# Nanobody variants against ribosome-binding factor A

The target was ribosome-binding factor A from the Terrabacteria group, possibly a single domain of it.

Target sequence: MAKVRVGRVGEQIKKELSQILQAELKDPRVGFITVTGVDVTNDLSQAKVFLSVLGTEQQKEESLKAIAKATGFIRSELGKRIRLRITPELQFQIDSSIEYGSRIDQLLHKIQEDGNPNV

Starting nanobody, numbered sequentially like the target: QVQLQESGGGLVQAGGSLRLSCAASGSIRSIGRMGWYRQAPGKEREFVATIRSNGVTNYADSVKGRFTISRDNAKNTVYLQMNSLKPEDTAVYYCAVMAELVDSGGVYDLYWGQGTQVTVSS

Here is the predicted structure of the unmutated complex.
Amino acid sequence: MAKVRVGRVGEQIKKELSQILQAELKDPRVGFITVTGVDVTNDLSQAKVFLSVLGTEQQKEESLKAIAKATGFIRSELGKRIRLRITPELQFQIDSSIEYGSRIDQLLHKIQEDGNPNV
Amino acid sequence: QVQLQESGGGLVQAGGSLRLSCAASGSIRSIGRMGWYRQAPGKEREFVATIRSNGVTNYADSVKGRFTISRDNAKNTVYLQMNSLKPEDTAVYYCAVMAELVDSGGVYDLYWGQGTQVTVSS
């Protein structure tokens, strides 16, 4: 049996969830969602999934509700793609720090566009 | 990294039309959703339209029937045709692109353009 490291499992889950959310989740109310991180428990039974979600606070809540309702589907798709004995339970939450940073950075880059454009 | 080049903004009279373009370049393996957001002074950035790689679109209620989003997957370019423009459409319009870079290990990330100003005068 190959050794499974928690960090490697977390990175694989992040990859697969990124693709599942982008390609397989069909609800048109779910817009731009980025998987920013995955923390997996040492026994690999649970995974906390951090998301960056575009929108107002209400739109973020609606996107999270749609994802929460689709958790069983998402976990099933994950299980098809990863090779673990048990697919971790998934808990989704917003990583709000990235969303605020991106908005502020874009405003600052625009003001400074003549001097030194970034991103 | 991904560079997004927006164009097509400007000043137009109410009732007029503009066509925005946004071309994505860089070490891109795949592009997923593309879209447009806009931000008027003192307001939060708001959703305008999205288009998936298979062509499925979604629009904000405020622009339905007036704006059309399209994409050219061979050019990694998204377009926004804006007709029947109103003064309340005045904003900076931002391109948003979900992209998987060649070296990202399969992860899609969100990239933003620098924005293009659209001003609709009465």

Every structure and outcome here reflects a computed view of the interface, and none was measured in a lab.

Variant 1. When R33→L in CDR1 was modeled, the complex was greatly stabilized. Arginine had rested against target F32. Leucine kept that contact, added target G31 and hydrogen-bonded through its backbone to target Q22. The pose shifted, with binder R52 trading a hydrogen bond to the backbone of target K26 for one to target V30, and binder N58 settling against target P28. A compact, nonpolar side chain probably suited this greasy loop better than a long, charged one. This became the reference.

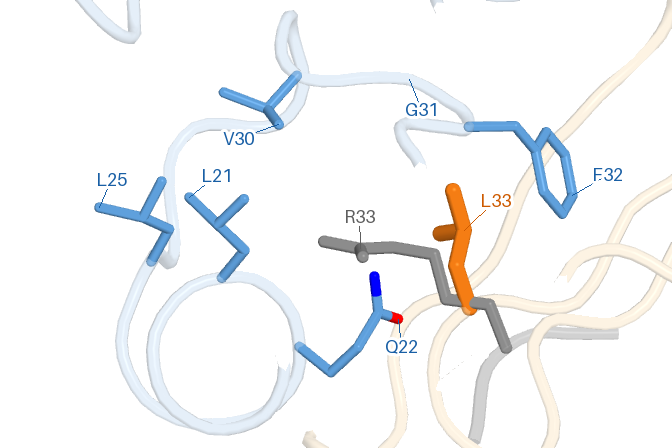
R33→L near target Q22, G31 and F32, with the old side chain in gray, the new one in orange and target residues in blue. In every panel, a dashed line is a polar contact in that particular model; the description keeps to bonds found in a majority of the models.

Variant 2. Modeling suggested that, upon R52→K in CDR2, the binder retained its affinity. Arginine had hydrogen-bonded to the target backbone at L21, L25 and V30 and leaned on target K26. Lysine kept only the V30 bond and the K26 contact, so the other bonds seemed dispensable. The reference was unchanged.

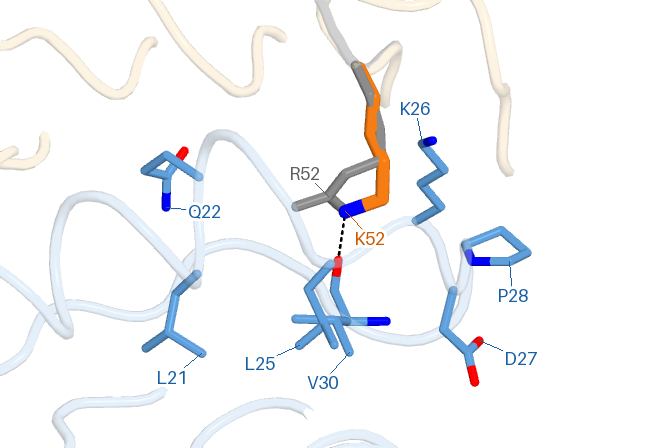
R52→K with target L21, L25, K26 and V30.

Variant 3. For E100→D in CDR3, predicted binding was higher. Both acids only grazed target Q19, but binder V107 gained a contact with target K15. The shorter side chain may have helped CDR3 settle, although its own contacts did not explain the gain. The mutation was carried forward.

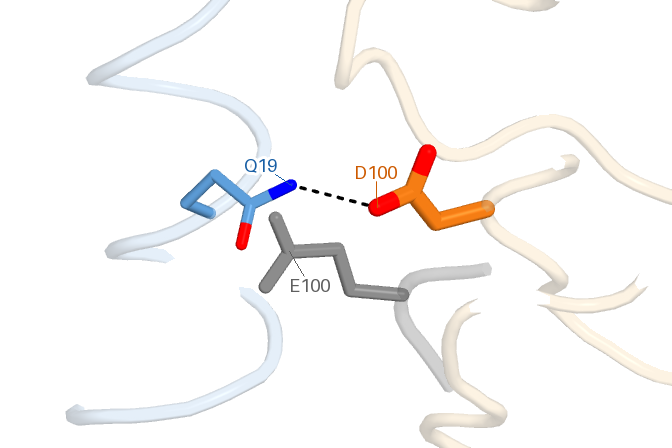
E100→D beside target Q19.

Variant 4. The G32→L mutation in CDR1 was predicted to leave the binder far less able to bind. Glycine had lain just within reach of target Q22, and with leucine no reliable complex emerged. The loop may have needed glycine's small size or backbone freedom. G32 was kept.

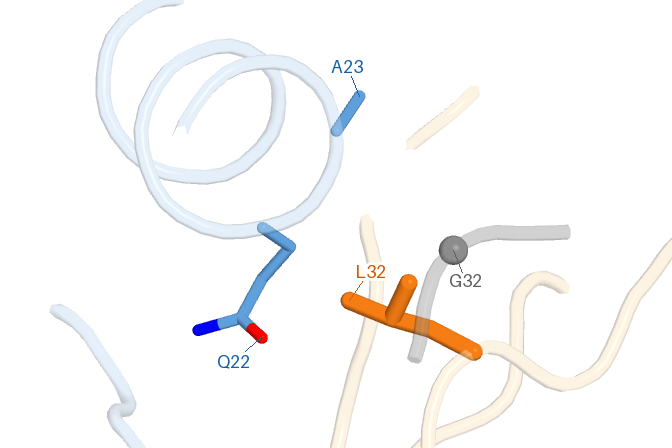
G32→L near target Q22 and A23.

Variant 5. The Y108→F form, altered in CDR3, performed on a par with the reference in the model. Phenylalanine preserved the backbone hydrogen bond to target S18 and the packing against target Q19 and Q22. Packing against target S18 lapsed, as did the contact of binder V107 with target K15. The hydroxyl appeared to matter little, and the reference stood.

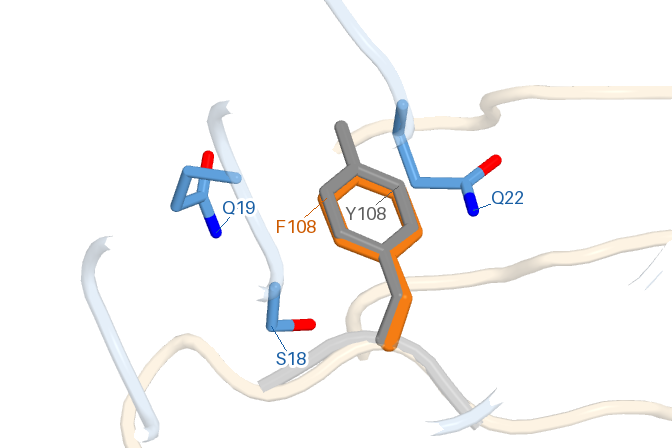
Y108→F with target S18, Q19 and Q22.

Variant 6. When R52→K was modeled again, now alongside D100, the complex was essentially unaffected. Arginine had bonded to the target backbone at L25 and V30, whereas lysine bonded at V30 and lay against target K26. Either basic residue apparently served, and R52 stayed.

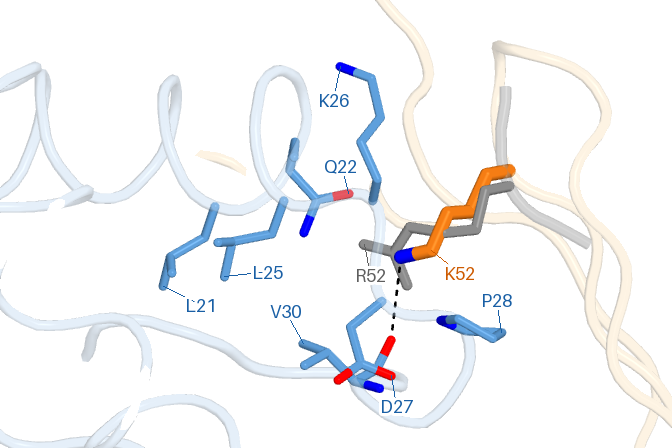
R52→K beside the target stretch from L25 to V30.

Variant 7. Modeling suggested that, upon D109→I in CDR3, the binder lost much of its affinity. Aspartate had only brushed target T34, on a strand, yet the isoleucine variant could not be placed with confidence. Branching close to the backbone may have disturbed the loop. The mutation was dropped.

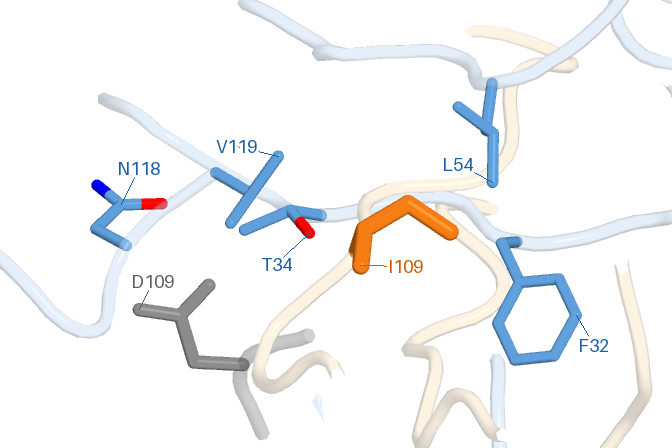
D109→I laid onto the earlier design's pose, near target F32, T34 and L54.

Variant 8. For G106→E in CDR3, predicted binding was steady. Glycine had skimmed target K15, S18 and Q19. Glutamate hydrogen-bonded to target Q19 through its backbone, while binder V107 gained contact with target S18 and binder L110 with target L54. No salt bridge to target K15 appeared, so the charge seemed to add little. The reference was retained.

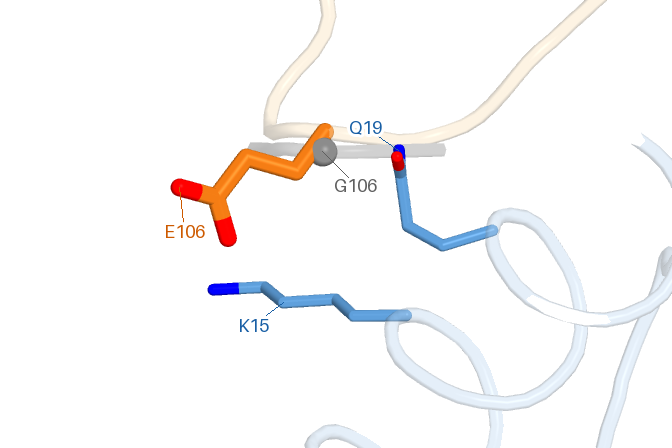
G106→E near target K15 and Q19.

Variant 9. The M34→F mutation in CDR1 was expected to leave the binder less able to bind. Both residues made only marginal contact with target F32, and binder V107 lost its contact with target K15. This position usually points into the nanobody core, where a rigid ring could have displaced the loops. M34 was kept.

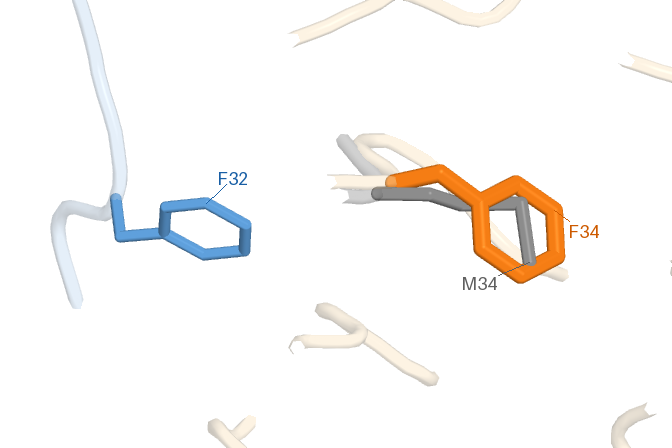
M34→F near target F32.

Variant 10. The Y111→W form, altered in CDR3, was predicted to perform about as well as the reference. Neither ring made lasting contact with the target, which probably explained the tolerance. The mutation was not adopted.

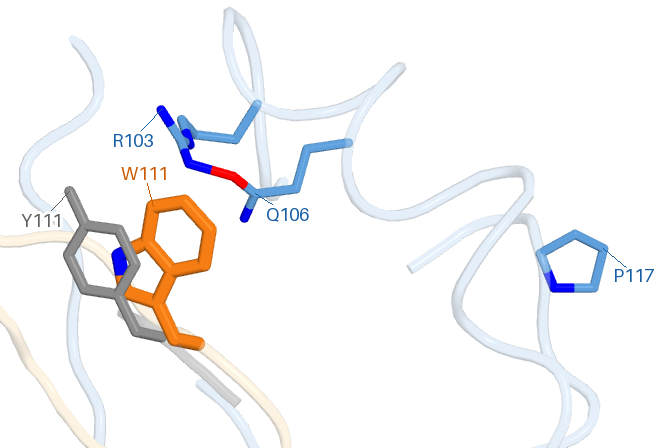
Y111→W with target R103, Q106 and P117.

Variant 11. When D109→Y was modeled, the complex was stabilized. Tyrosine lay against target T34, which aspartate had scarcely reached, and binder V107 gained contact with target S18. Given the isoleucine result, hydrophobicity alone was an unlikely explanation. A flat ring, attached without branching next to the backbone, may have reached the strand while preserving the loop's shape. This became the reference.

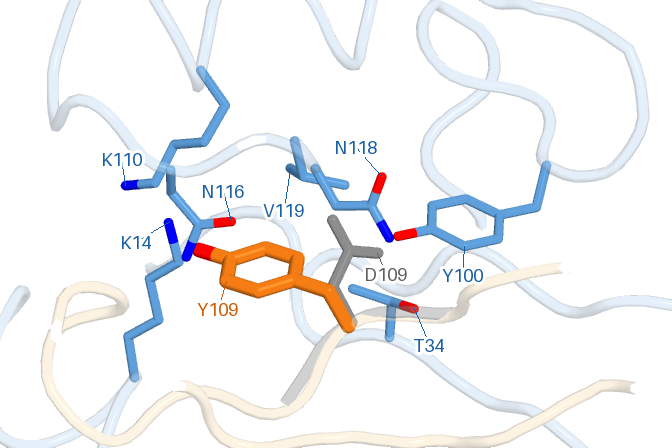
D109→Y with the old binder laid onto the new pose, near target K14, T34 and Y100.

Variant 12. Modeling suggested that, upon V97→F in CDR3, the binder held its affinity. The larger ring stayed at the fringe of target F32, as valine had, so the added bulk apparently went unused. The reference did not change.

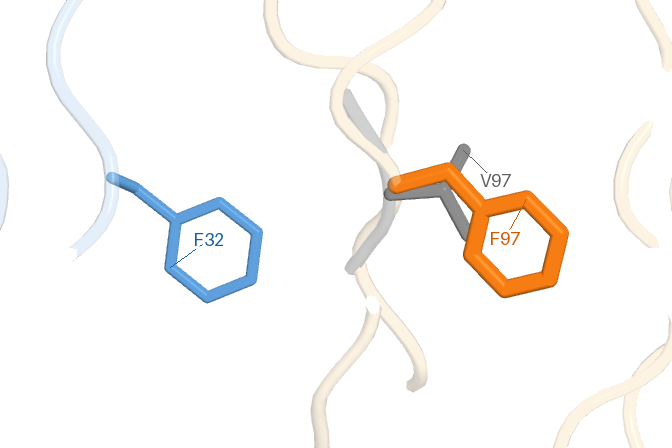
V97→F near target F32.

Variant 13. For V107→D in CDR3, predicted binding was much lower. Valine had nestled against target K14 and S18. Aspartate formed a salt bridge with target K14, but the pose moved. Binder G106 and Y108 lost their backbone hydrogen bonds to target Q19 and S18, respectively, and binder Y109 left target T34. Binder R52 gained packing against target Q22 and L25, and binder N54 bonded to the backbone of target A23. These gains apparently could not replace a nonpolar contact that held CDR3 along the helix. V107 was kept.

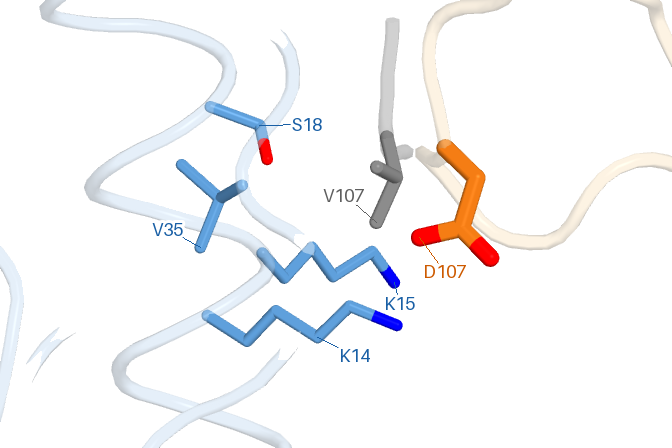
V107→D with target K14, K15, S18 and V35.

Variant 14. The V97→A mutation was predicted to leave the binder just as able to bind. Alanine, too, made only slight contact with target F32. With smaller and larger residues both tolerated, this side chain seemed to contribute little, and valine stayed.

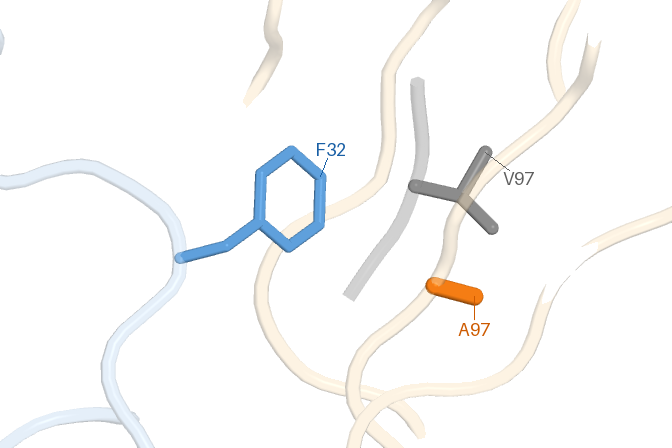
V97→A near target F32.

Variant 15. The L110→N form, altered in CDR3, performed far worse than the reference in the model. Leucine had sat against target F32. Asparagine kept that contact, reached target L54 and hydrogen-bonded to target T34, so the contacts alone did not explain the loss. Burying a polar amide among nonpolar residues may have cost more than the bond returned. The mutation was discarded.

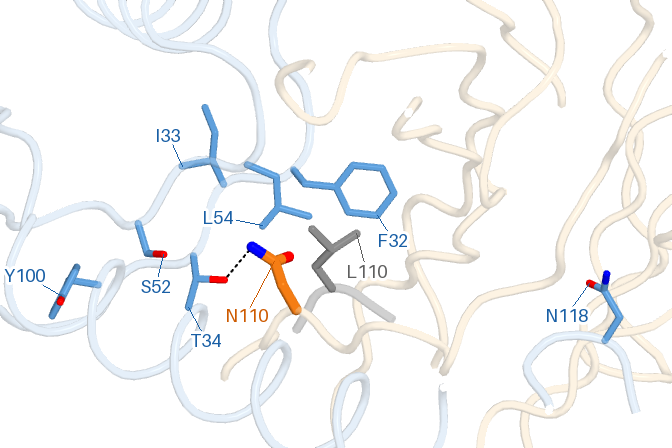
L110→N with target F32, T34 and L54.

Variant 16. When Y108→R was modeled, the complex was strongly destabilized. Arginine retained the backbone hydrogen bond to target S18 and the contact with target Q22, but no longer covered target Q19. Binder L33 also lost its bond to target Q22, and binder V107 its contact with target S18. Since phenylalanine had been tolerated, an aromatic ring probably supported this face of the interface. Y108 was kept.

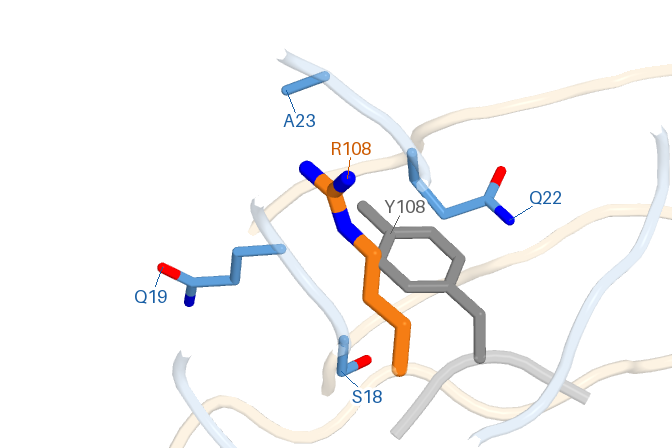
Y108→R with target S18, Q19, Q22 and A23.

Variant 17. Modeling suggested that, upon Y109→P, the binder's affinity fell sharply. Tyrosine had covered target T34, and proline yielded no dependable pose. Proline removed the aromatic ring and, like isoleucine, restricted the backbone, which may explain why both fared poorly where aspartate and tyrosine were accommodated. The reference stood.

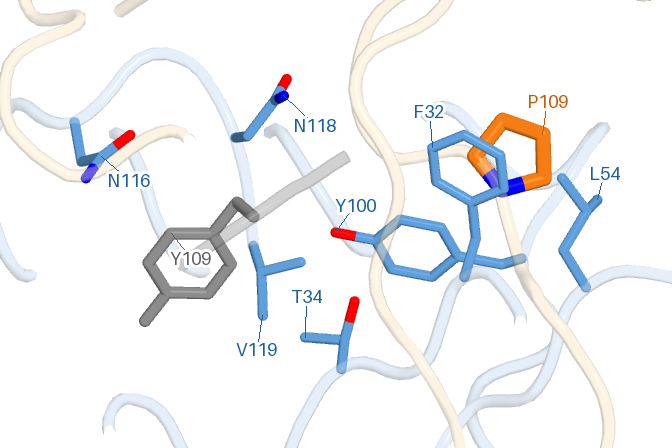
Y109→P laid onto the earlier design's pose, near target F32, T34 and L54.

The best design was variant 11, carrying R33→L/E100→D/D109→Y. It was predicted to bind far better than the starting nanobody, with a confidently modeled interface.

Final sequence: QVQLQESGGGLVQAGGSLRLSCAASGSIRSIGLMGWYRQAPGKEREFVATIRSNGVTNYADSVKGRFTISRDNAKNTVYLQMNSLKPEDTAVYYCAVMADLVDSGGVYYLYWGQGTQVTVSS

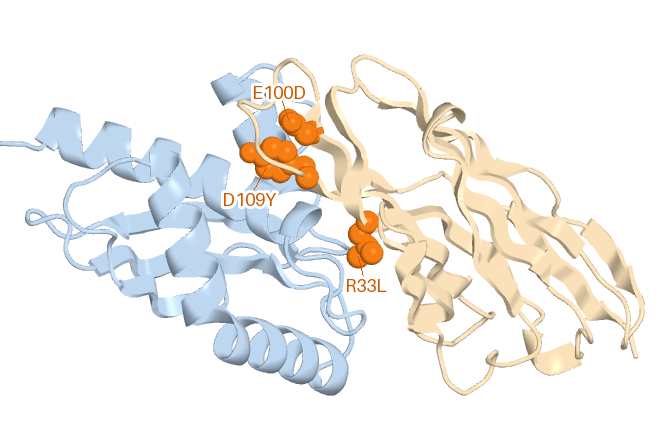
The whole final complex, with the target in pale blue, the binder in pale orange and side chains that differ from the start as orange spheres.

Overall, the predictions favored nonpolar cover for target F32, supplied by binder L33, Y37, T50, A96, M98 and L110, with binder Y37 and W112 covering target L54. Along the target helix from K14 to Q22, they favored valine at binder 107 and an aromatic ring at 108, together with backbone hydrogen bonds from binder L33, G106 and Y108. Tyrosine at binder 109 suited target T34. Binder N58 and either arginine or lysine at 52 engaged the backbone of the target loop at P28 and V30. Aspartate was preferred to glutamate at binder 100, while positions 97, 106 and 111 tolerated the mutations tried.

The predictions disfavored added bulk at binder 32 and 34, isoleucine or proline at 109, and the charged or polar residues tried at 33, 107, 108 and 110. A new salt bridge or hydrogen bond did not make up for giving up a well-placed nonpolar side chain.